# Antibody Fv substitutions against a Candidatus Omnitrophota cytotoxin

The target was a cytotoxin from an unclassified Candidatus Omnitrophota organism, or possibly one domain of it.

Target sequence: MKNKKVVLSKTYEKAFARLPKEIREAAYEKIAFFLKDPSHPSLRVKKIKGTSYVWEMSVTMNYRITLQIGEDEVILRTTGTHDILRTR

Starting Fv, numbered sequentially along each chain: VH: QVQLQESGPGLVAPSQSLSITCTVSGFSLTSKIINWVRQPPGKGLEWLGMILTSGNTFYNSALKSRLSISKDNSKSQVFLKMNSLHTDDTARYYCARNLFGFLDYWGQGTTVTVSS VL: DIVLTQSPASLSASVGETVTITCRASGNISYMLAWYQQKQGKSPQLLVYYVDNLADGVPSRFSGSGSGTQYSLKINSLQPDDFGSYYCQHDVNFQFTFGGGTKLEIK

In silico complex, binder last:
Amino acid sequence: MKNKKVVLSKTYEKAFARLPKEIREAAYEKIAFFLKDPSHPSLRVKKIKGTSYVWEMSVTMNYRITLQIGEDEVILRTTGTHDILRTR
Amino acid sequence: QVQLQESGPGLVAPSQSLSITCTVSGFSLTSKIINWVRQPPGKGLEWLGMILTSGNTFYNSALKSRLSISKDNSKSQVFLKMNSLHTDDTARYYCARNLFGFLDYWGQGTTVTVSS
Amino acid sequence: DIVLTQSPASLSASVGETVTITCRASGNISYMLAWYQQKQGKSPQLLVYYVDNLADGVPSRFSGSGSGTQYSLKINSLQPDDFGSYYCQHDVNFQFTFGGGTKLEIK
């Protein structure tokens, strides 16, 4: 994770802009915290079952960010509620 | 009412360190991010860094080796320290509140002159 | 790192005119682009965020637009209070970058 560049996908950009204000603030903080300490238990980073390279990070109880973690970069794939992410 | 106010030394000698305090009111440092920005006389804005609610920091990559940002949540204060000052560090220094990657409230700024 | 280049560097215009200020990025950037207004001797103030969203209290004669590498701030029907400097800004990878500024002068 250290020295990796964060890349925003077009899908993430659109989804983030539609989040409630308080959730946008929380998401911004979680991304920053992830870059500093990706293993911290409060982030609840876990690999999504049934995918090769997709991870999930908690923003709040109901909101998540999905990630793709590569060698040189972390791609923010999308964000939203559990329900929205499940139907993608 | 959201307010931010910077307090700094005014005049500092080259090679010394700069320390500026940002005092905030109307919100808690446990819930909002603070940024530091400077503006040399007659020039544009230069971002220096930020401190997150957690205390984690990010810095302008070009200045990172000389910068330190810290805070005291209970005193509602954010601190900027810059080492190894040059005359080029003469500027007005601002603290500003971060709203989703944009700066929605700014202090009045404090002028720091680096001169022998 | 992404560089933001504003043009023009300075601009003279009359009250009632419509002006457009541009911000060009050295590479494609996200929607996380903002515009700030700084009146002489004052602190900057947020004007536009997310490319085209007006900050609270900003008159509708201001508008932002753009995508990819090219972004614009348009001011319809200039008022005396609109003269000052304008800065674009973006945030990627938690590095804030400001444009060099555009000075908007009367006449």

All structures and binding effects described here were predicted by computation, not measured in a laboratory.

## Heavy CDR-H2 and light CDR-L3

Once heavy Leu52Tyr was in the starting sequence, predicted affinity was lower. The leucine, in CDR-H2, had rested against Glu29 and Ala32 on a target helix, whereas the mutant could not be placed reliably on the target. A bulky aromatic ring may not have fitted so close to the helix.

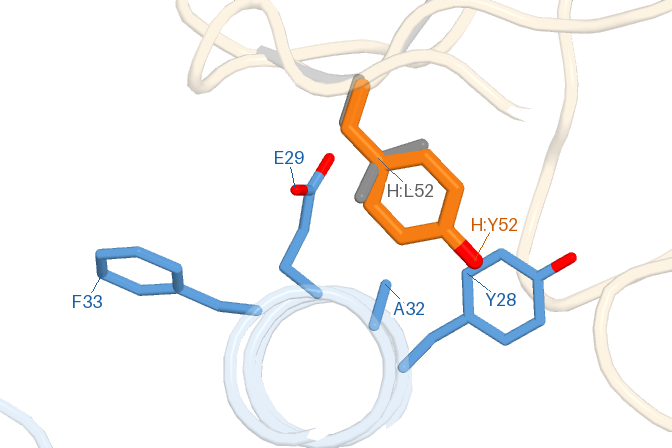
Heavy Leu52Tyr is overlaid on the parent's pose near target Tyr28, Glu29, Ala32 and Phe33, with the old side chain in gray, the new one in orange and target residues in blue. Dashes in these pictures mark polar contacts in a single prediction; only those that persist from model to model count as bonds in the text.

Heavy Met50Ile, in the same loop, was predicted to give a better binder. Both side chains only grazed target Tyr28, so the contacts did not explain the difference. This mutant became the parent sequence.

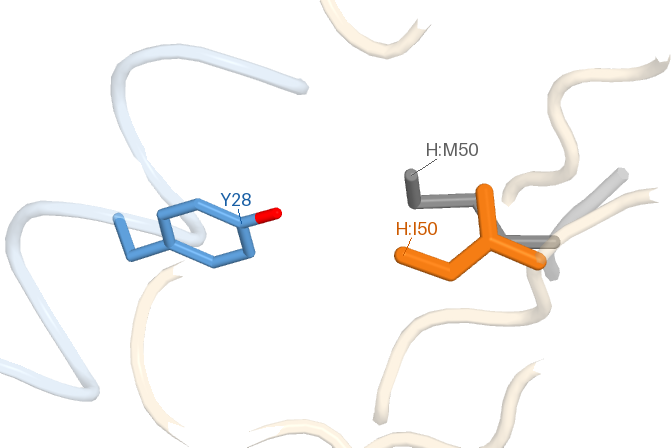
Heavy Met50Ile is shown beside target Tyr28.

Heavy Leu52Arg yielded a binder predicted to grip the target far less firmly than the parent sequence. The leucine's packing against target Glu29 and Ala32 gave way to an uncertain binding mode, even though arginine could in principle pair with the glutamate. As with tyrosine, the site seemed to prefer a smaller, nonpolar side chain, and leucine was kept.

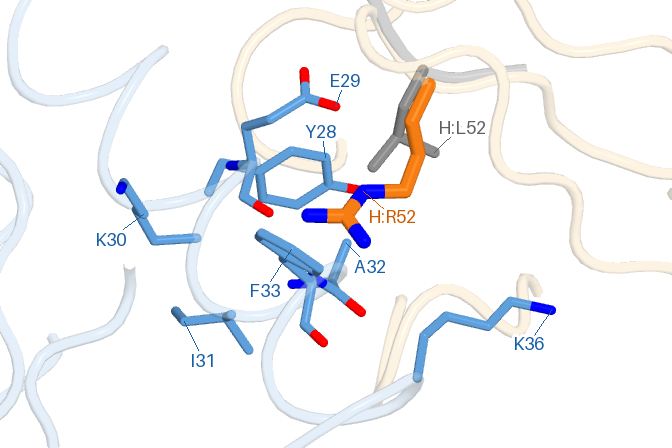
Heavy Leu52Arg is overlaid on the parent's pose near target Tyr28, Glu29, Ala32 and Lys36.

The light Asn93Met mutant was predicted to bind worse and was set aside. In CDR-L3, the asparagine had hydrogen-bonded to the backbone of Val6 on a target strand. Methionine still touched Val6 and reached target Tyr28 and Ile31, but lacked that bond, while light Tyr50 lost contact with target Phe16. The extra nonpolar contact apparently did not compensate for the polar anchor.

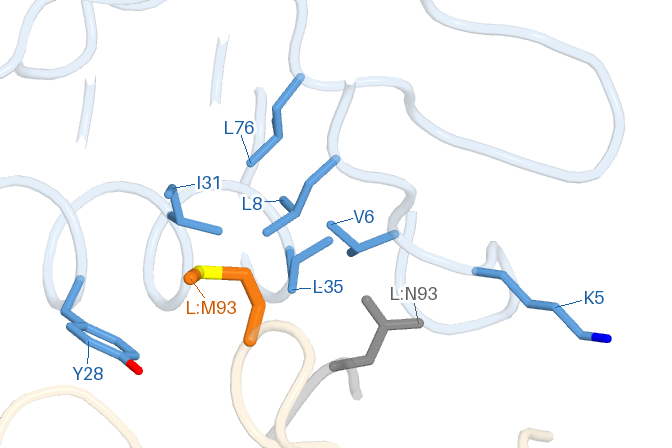
Light Asn93Met is shown among target residues including Val6, Tyr28 and Ile31.

## Loops facing target Glu13, Glu25 and Glu29

Relative to the parent sequence, heavy Leu52Tyr with light Tyr31His made the predicted interaction much weaker. Light Tyr31, in CDR-L1, had lain against target Glu13 and shared a backbone hydrogen bond with it, and heavy Leu52 had covered target Glu29 and Ala32. No dependable complex emerged, and the pair was dropped. Heavy Leu52Tyr had already been unfavorable alone, so the histidine's own effect remained unclear.

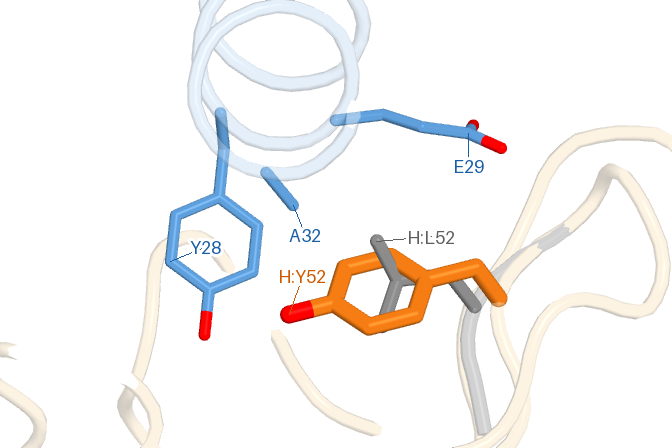
Heavy Leu52Tyr is shown with target Tyr28, Glu29 and Ala32.

With heavy Ile34Val and heavy Ser54Lys in place, predicted affinity was essentially unchanged. Heavy position 34, in CDR-H1, had no persistent target contact with either residue. The lysine in CDR-H2, like the serine, only brushed target Glu29 and formed no salt bridge. Elsewhere, heavy Gly101 gained a backbone hydrogen bond to target Tyr28 and light Asn93 reached target Leu35, while light Tyr50 left target Phe16. The parent sequence was retained.

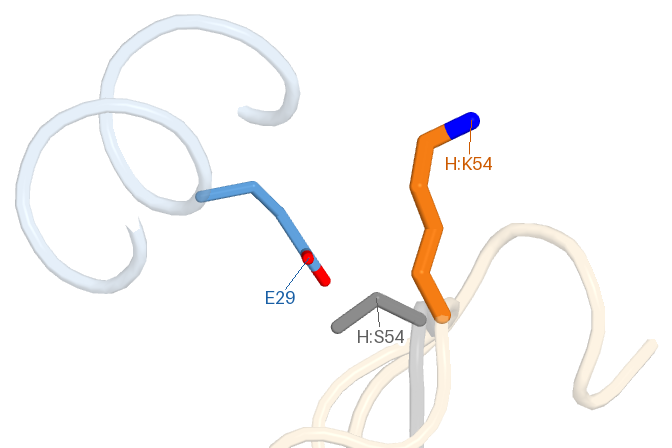
Heavy Ser54Lys is shown near target Glu29.

Heavy Phe100Trp, in CDR-H3, was modelled as a better binder. Tryptophan lay against the same target residues as phenylalanine: Phe16, Arg24 and Glu25. Its broader ring plausibly covered this aromatic and aliphatic surface more fully. Light Ser30 and light Tyr50 also gained contacts, with target Leu8 and Glu13 respectively. The substitution was carried forward.

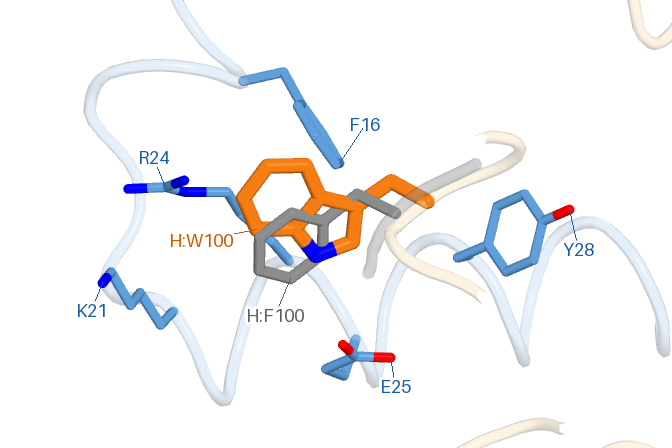
Heavy Phe100Trp is shown with target Phe16, Lys21, Arg24, Glu25 and Tyr28.

Heavy Thr53Ser with light Tyr31Arg gave a firmer predicted grip than the parent sequence. The serine, in CDR-H2, preserved threonine's side-chain and backbone hydrogen bonding to target Glu29, though not its packing. The arginine scarcely reached target Glu13, where tyrosine had packed against both Lys10 and Glu13, although its charge may have suited the glutamate.

Elsewhere, heavy Trp100 extended to target Tyr28, and light Val92 met target Val6 and Leu8. Heavy Lys32 lost its salt bridge to target Glu25, and light Tyr50 lost contact with target Glu13. Neither substitution could be credited alone, and both entered the parent sequence.

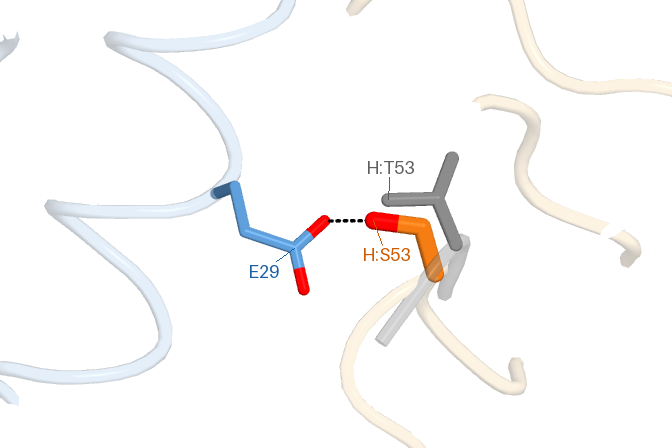
Heavy Thr53Ser is shown beside target Glu29.

The mutant combining heavy Ser53Arg and heavy Phe58Gln was expected to bind far worse. It had no well-defined position on the target and was discarded. Within CDR-H2, the serine had hydrogen-bonded to target Glu29, and the phenylalanine had covered target Ala32, Leu35 and Lys36. Crowding by arginine, loss of the nonpolar ring, or both could have been responsible.

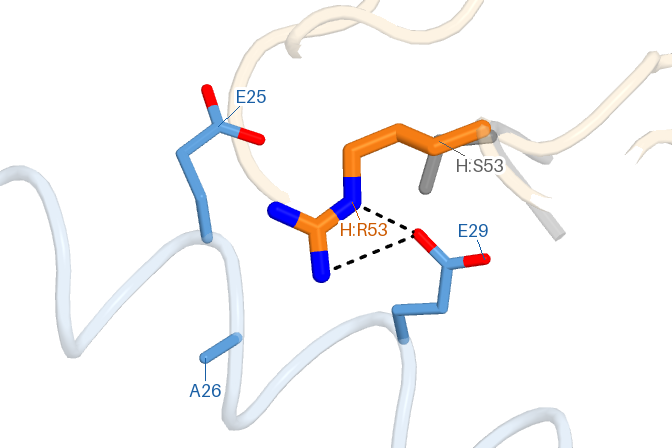
Heavy Ser53Arg is shown near target Glu25, Ala26 and Glu29.

## The CDR3 and CDR2 loops of both chains

Compared with the parent sequence, heavy Asn98Phe with light Asn93Trp greatly weakened the predicted interaction. Heavy Asn98, in CDR-H3, had rested on target Tyr28, while light Asn93 had touched target Lys5 and Val6 and bonded to the Val6 backbone. The mutant could not be docked with confidence and was not kept. The large rings may have crowded the interface, and the result was consistent with the earlier cost of replacing light Asn93.

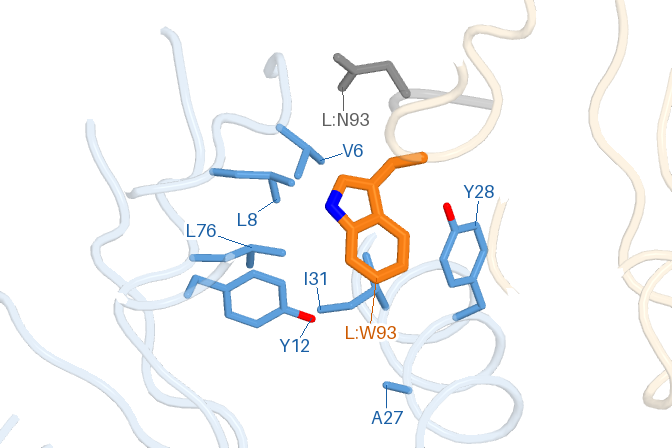
Light Asn93Trp is shown among target residues including Val6, Leu8, Tyr28 and Ile31.

Once heavy Ser53Gln and light Asp91Glu were introduced, predicted affinity was far lower. The serine had hydrogen-bonded to target Glu29, and the aspartate, in CDR-L3, had lightly touched target Tyr28. Both replacements were polar but longer, and no reliable binding mode was found, so the parent sequence stood. Heavy position 53 may have needed a short side chain, although neither glutamine nor arginine was tested there alone.

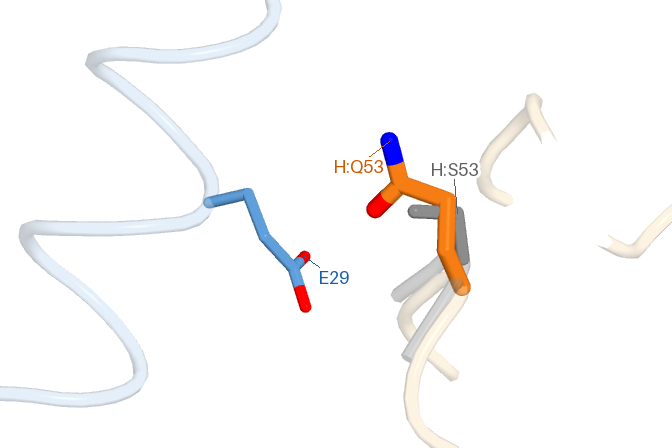
Heavy Ser53Gln is shown beside target Glu29.

Heavy Asn56Tyr with light Asn53Glu was predicted to improve binding. In CDR-H2, the asparagine had touched target Lys36, and the tyrosine added contact with target Phe33. In CDR-L2, a position with no lasting target contact now formed a salt bridge to target Lys21, which also gained a hydrogen bond from the framework residue light Tyr49.

Heavy Ile33 and light Arg31 settled against target Glu29 and Glu13 respectively, while heavy Ser54 and light Ser30 lost hydrogen bonds to those same glutamates. Aromatic packing and charge pairing may both have contributed, but their shares were not separated. This mutant became the parent sequence.

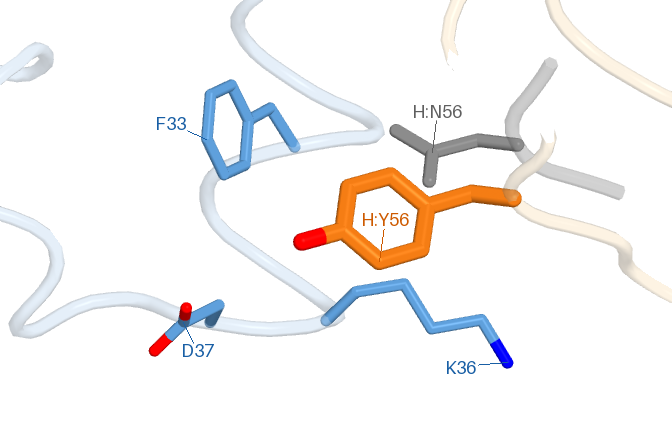
Heavy Asn56Tyr is shown with target Phe33, Lys36 and Asp37.

## Around target Glu25 and Tyr28

Heavy Trp100Phe with light Phe96Leu yielded a binder predicted to hold the target less firmly, and it was not adopted. Phenylalanine kept tryptophan's packing against target Phe16, Arg24, Glu25 and Tyr28, but lost a backbone hydrogen bond to Glu25. Light position 96, in CDR-L3, only skimmed target Tyr28 with either residue.

Heavy Lys32 regained its salt bridge and heavy Leu99 met target Lys21 and Glu25, but light Tyr49 and light Val92 lost their contacts with target Lys21 and Leu8 respectively. The decline agreed with the earlier advantage of tryptophan, although the leucine could also have contributed.

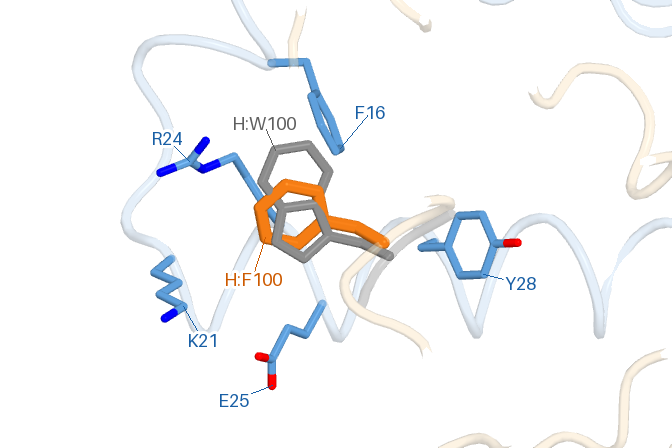
Heavy Trp100Phe is shown with target Phe16, Lys21, Arg24, Glu25 and Tyr28.

The mutant carrying heavy Phe58Tyr and heavy Trp100Phe was predicted to bind worse than the parent sequence, which was retained. Tyrosine maintained packing against target Ala32 and Lys36 and added a hydrogen bond to the Ala32 backbone. Heavy position 100 again lost its bond to target Glu25. The heavy Lys32 salt bridge returned, but heavy Ile50, light Arg31 and light Val92 each lost packing. Removal of tryptophan was the likelier cause, leaving the value of the tyrosine unresolved.

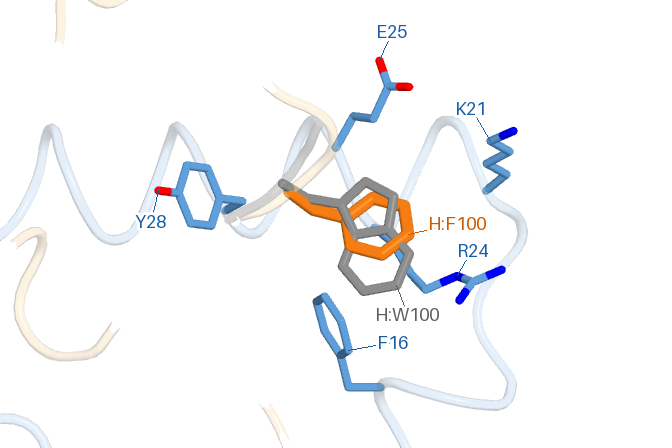
Heavy Trp100Phe is shown among target Phe16, Lys21, Arg24, Glu25 and Tyr28.

Relative to the parent sequence, heavy Ile50Met with heavy Asn98Asp made the predicted interaction neither stronger nor weaker. Both original residues had packed against target Tyr28, whereas their replacements only grazed it, with the aspartate also brushing target Glu25. Heavy Lys32 recovered its salt bridge and heavy Tyr56 reached target Asp37, while heavy Trp100 lost its backbone bond and light Val92 left target Leu8. These changes may have offset one another, and the pair was not carried forward.

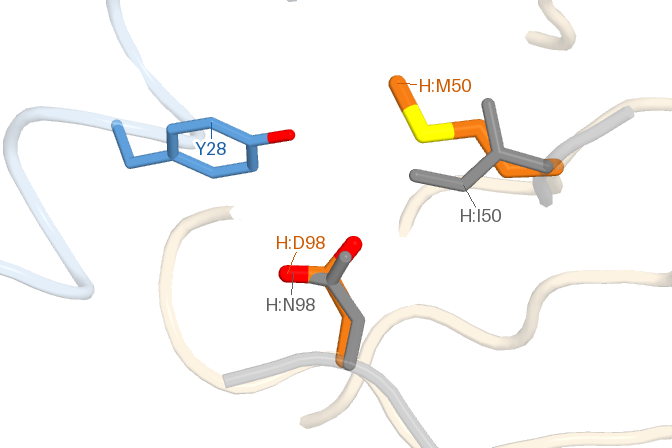
Heavy Asn98Asp and heavy Ile50Met are shown beside target Tyr28.

## The resulting interface

The best design carried heavy Met50Ile, Thr53Ser, Asn56Tyr and Phe100Trp, together with light Tyr31Arg and Asn53Glu. It was predicted to bind far better than the starting Fv, through a confidently modelled interface.

Final sequence: VH: QVQLQESGPGLVAPSQSLSITCTVSGFSLTSKIINWVRQPPGKGLEWLGIILSSGYTFYNSALKSRLSISKDNSKSQVFLKMNSLHTDDTARYYCARNLWGFLDYWGQGTTVTVSS VL: DIVLTQSPASLSASVGETVTITCRASGNISRMLAWYQQKQGKSPQLLVYYVDELADGVPSRFSGSGSGTQYSLKINSLQPDDFGSYYCQHDVNFQFTFGGGTKLEIK

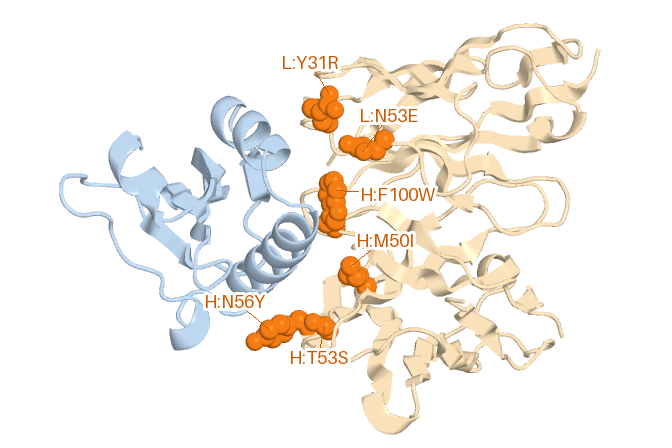
The final complex is shown with the target in pale blue, the binder in pale orange and side chains that differ from the start as orange spheres.

The predictions favored close, largely nonpolar coverage of the target helix carrying Tyr28 and Ala32. Heavy Ile33, Ile50 and Asn98 and light Phe94 surrounded target Tyr28, which also hydrogen-bonded to light Asp91. Heavy position 100 preferred tryptophan over phenylalanine against target Phe16, Arg24 and Glu25. Leucine suited heavy position 52 over target Ala32, and aromatic rings at heavy 56 and 58 covered the stretch from target Ala32 to Lys36.

The favored polar contacts came from a short hydroxyl side chain at heavy 53 for target Glu29, asparagine at light 93 for the target Val6 backbone, and, as part of a paired change, glutamate at light 53 for target Lys21. The salt bridge from heavy Lys32 to target Glu25 appeared dispensable. The predictions argued against tyrosine or arginine at heavy 52 and against trading the light Asn93 hydrogen bond for nonpolar bulk. On evidence from paired substitutions only, they also disfavored long side chains at heavy 53.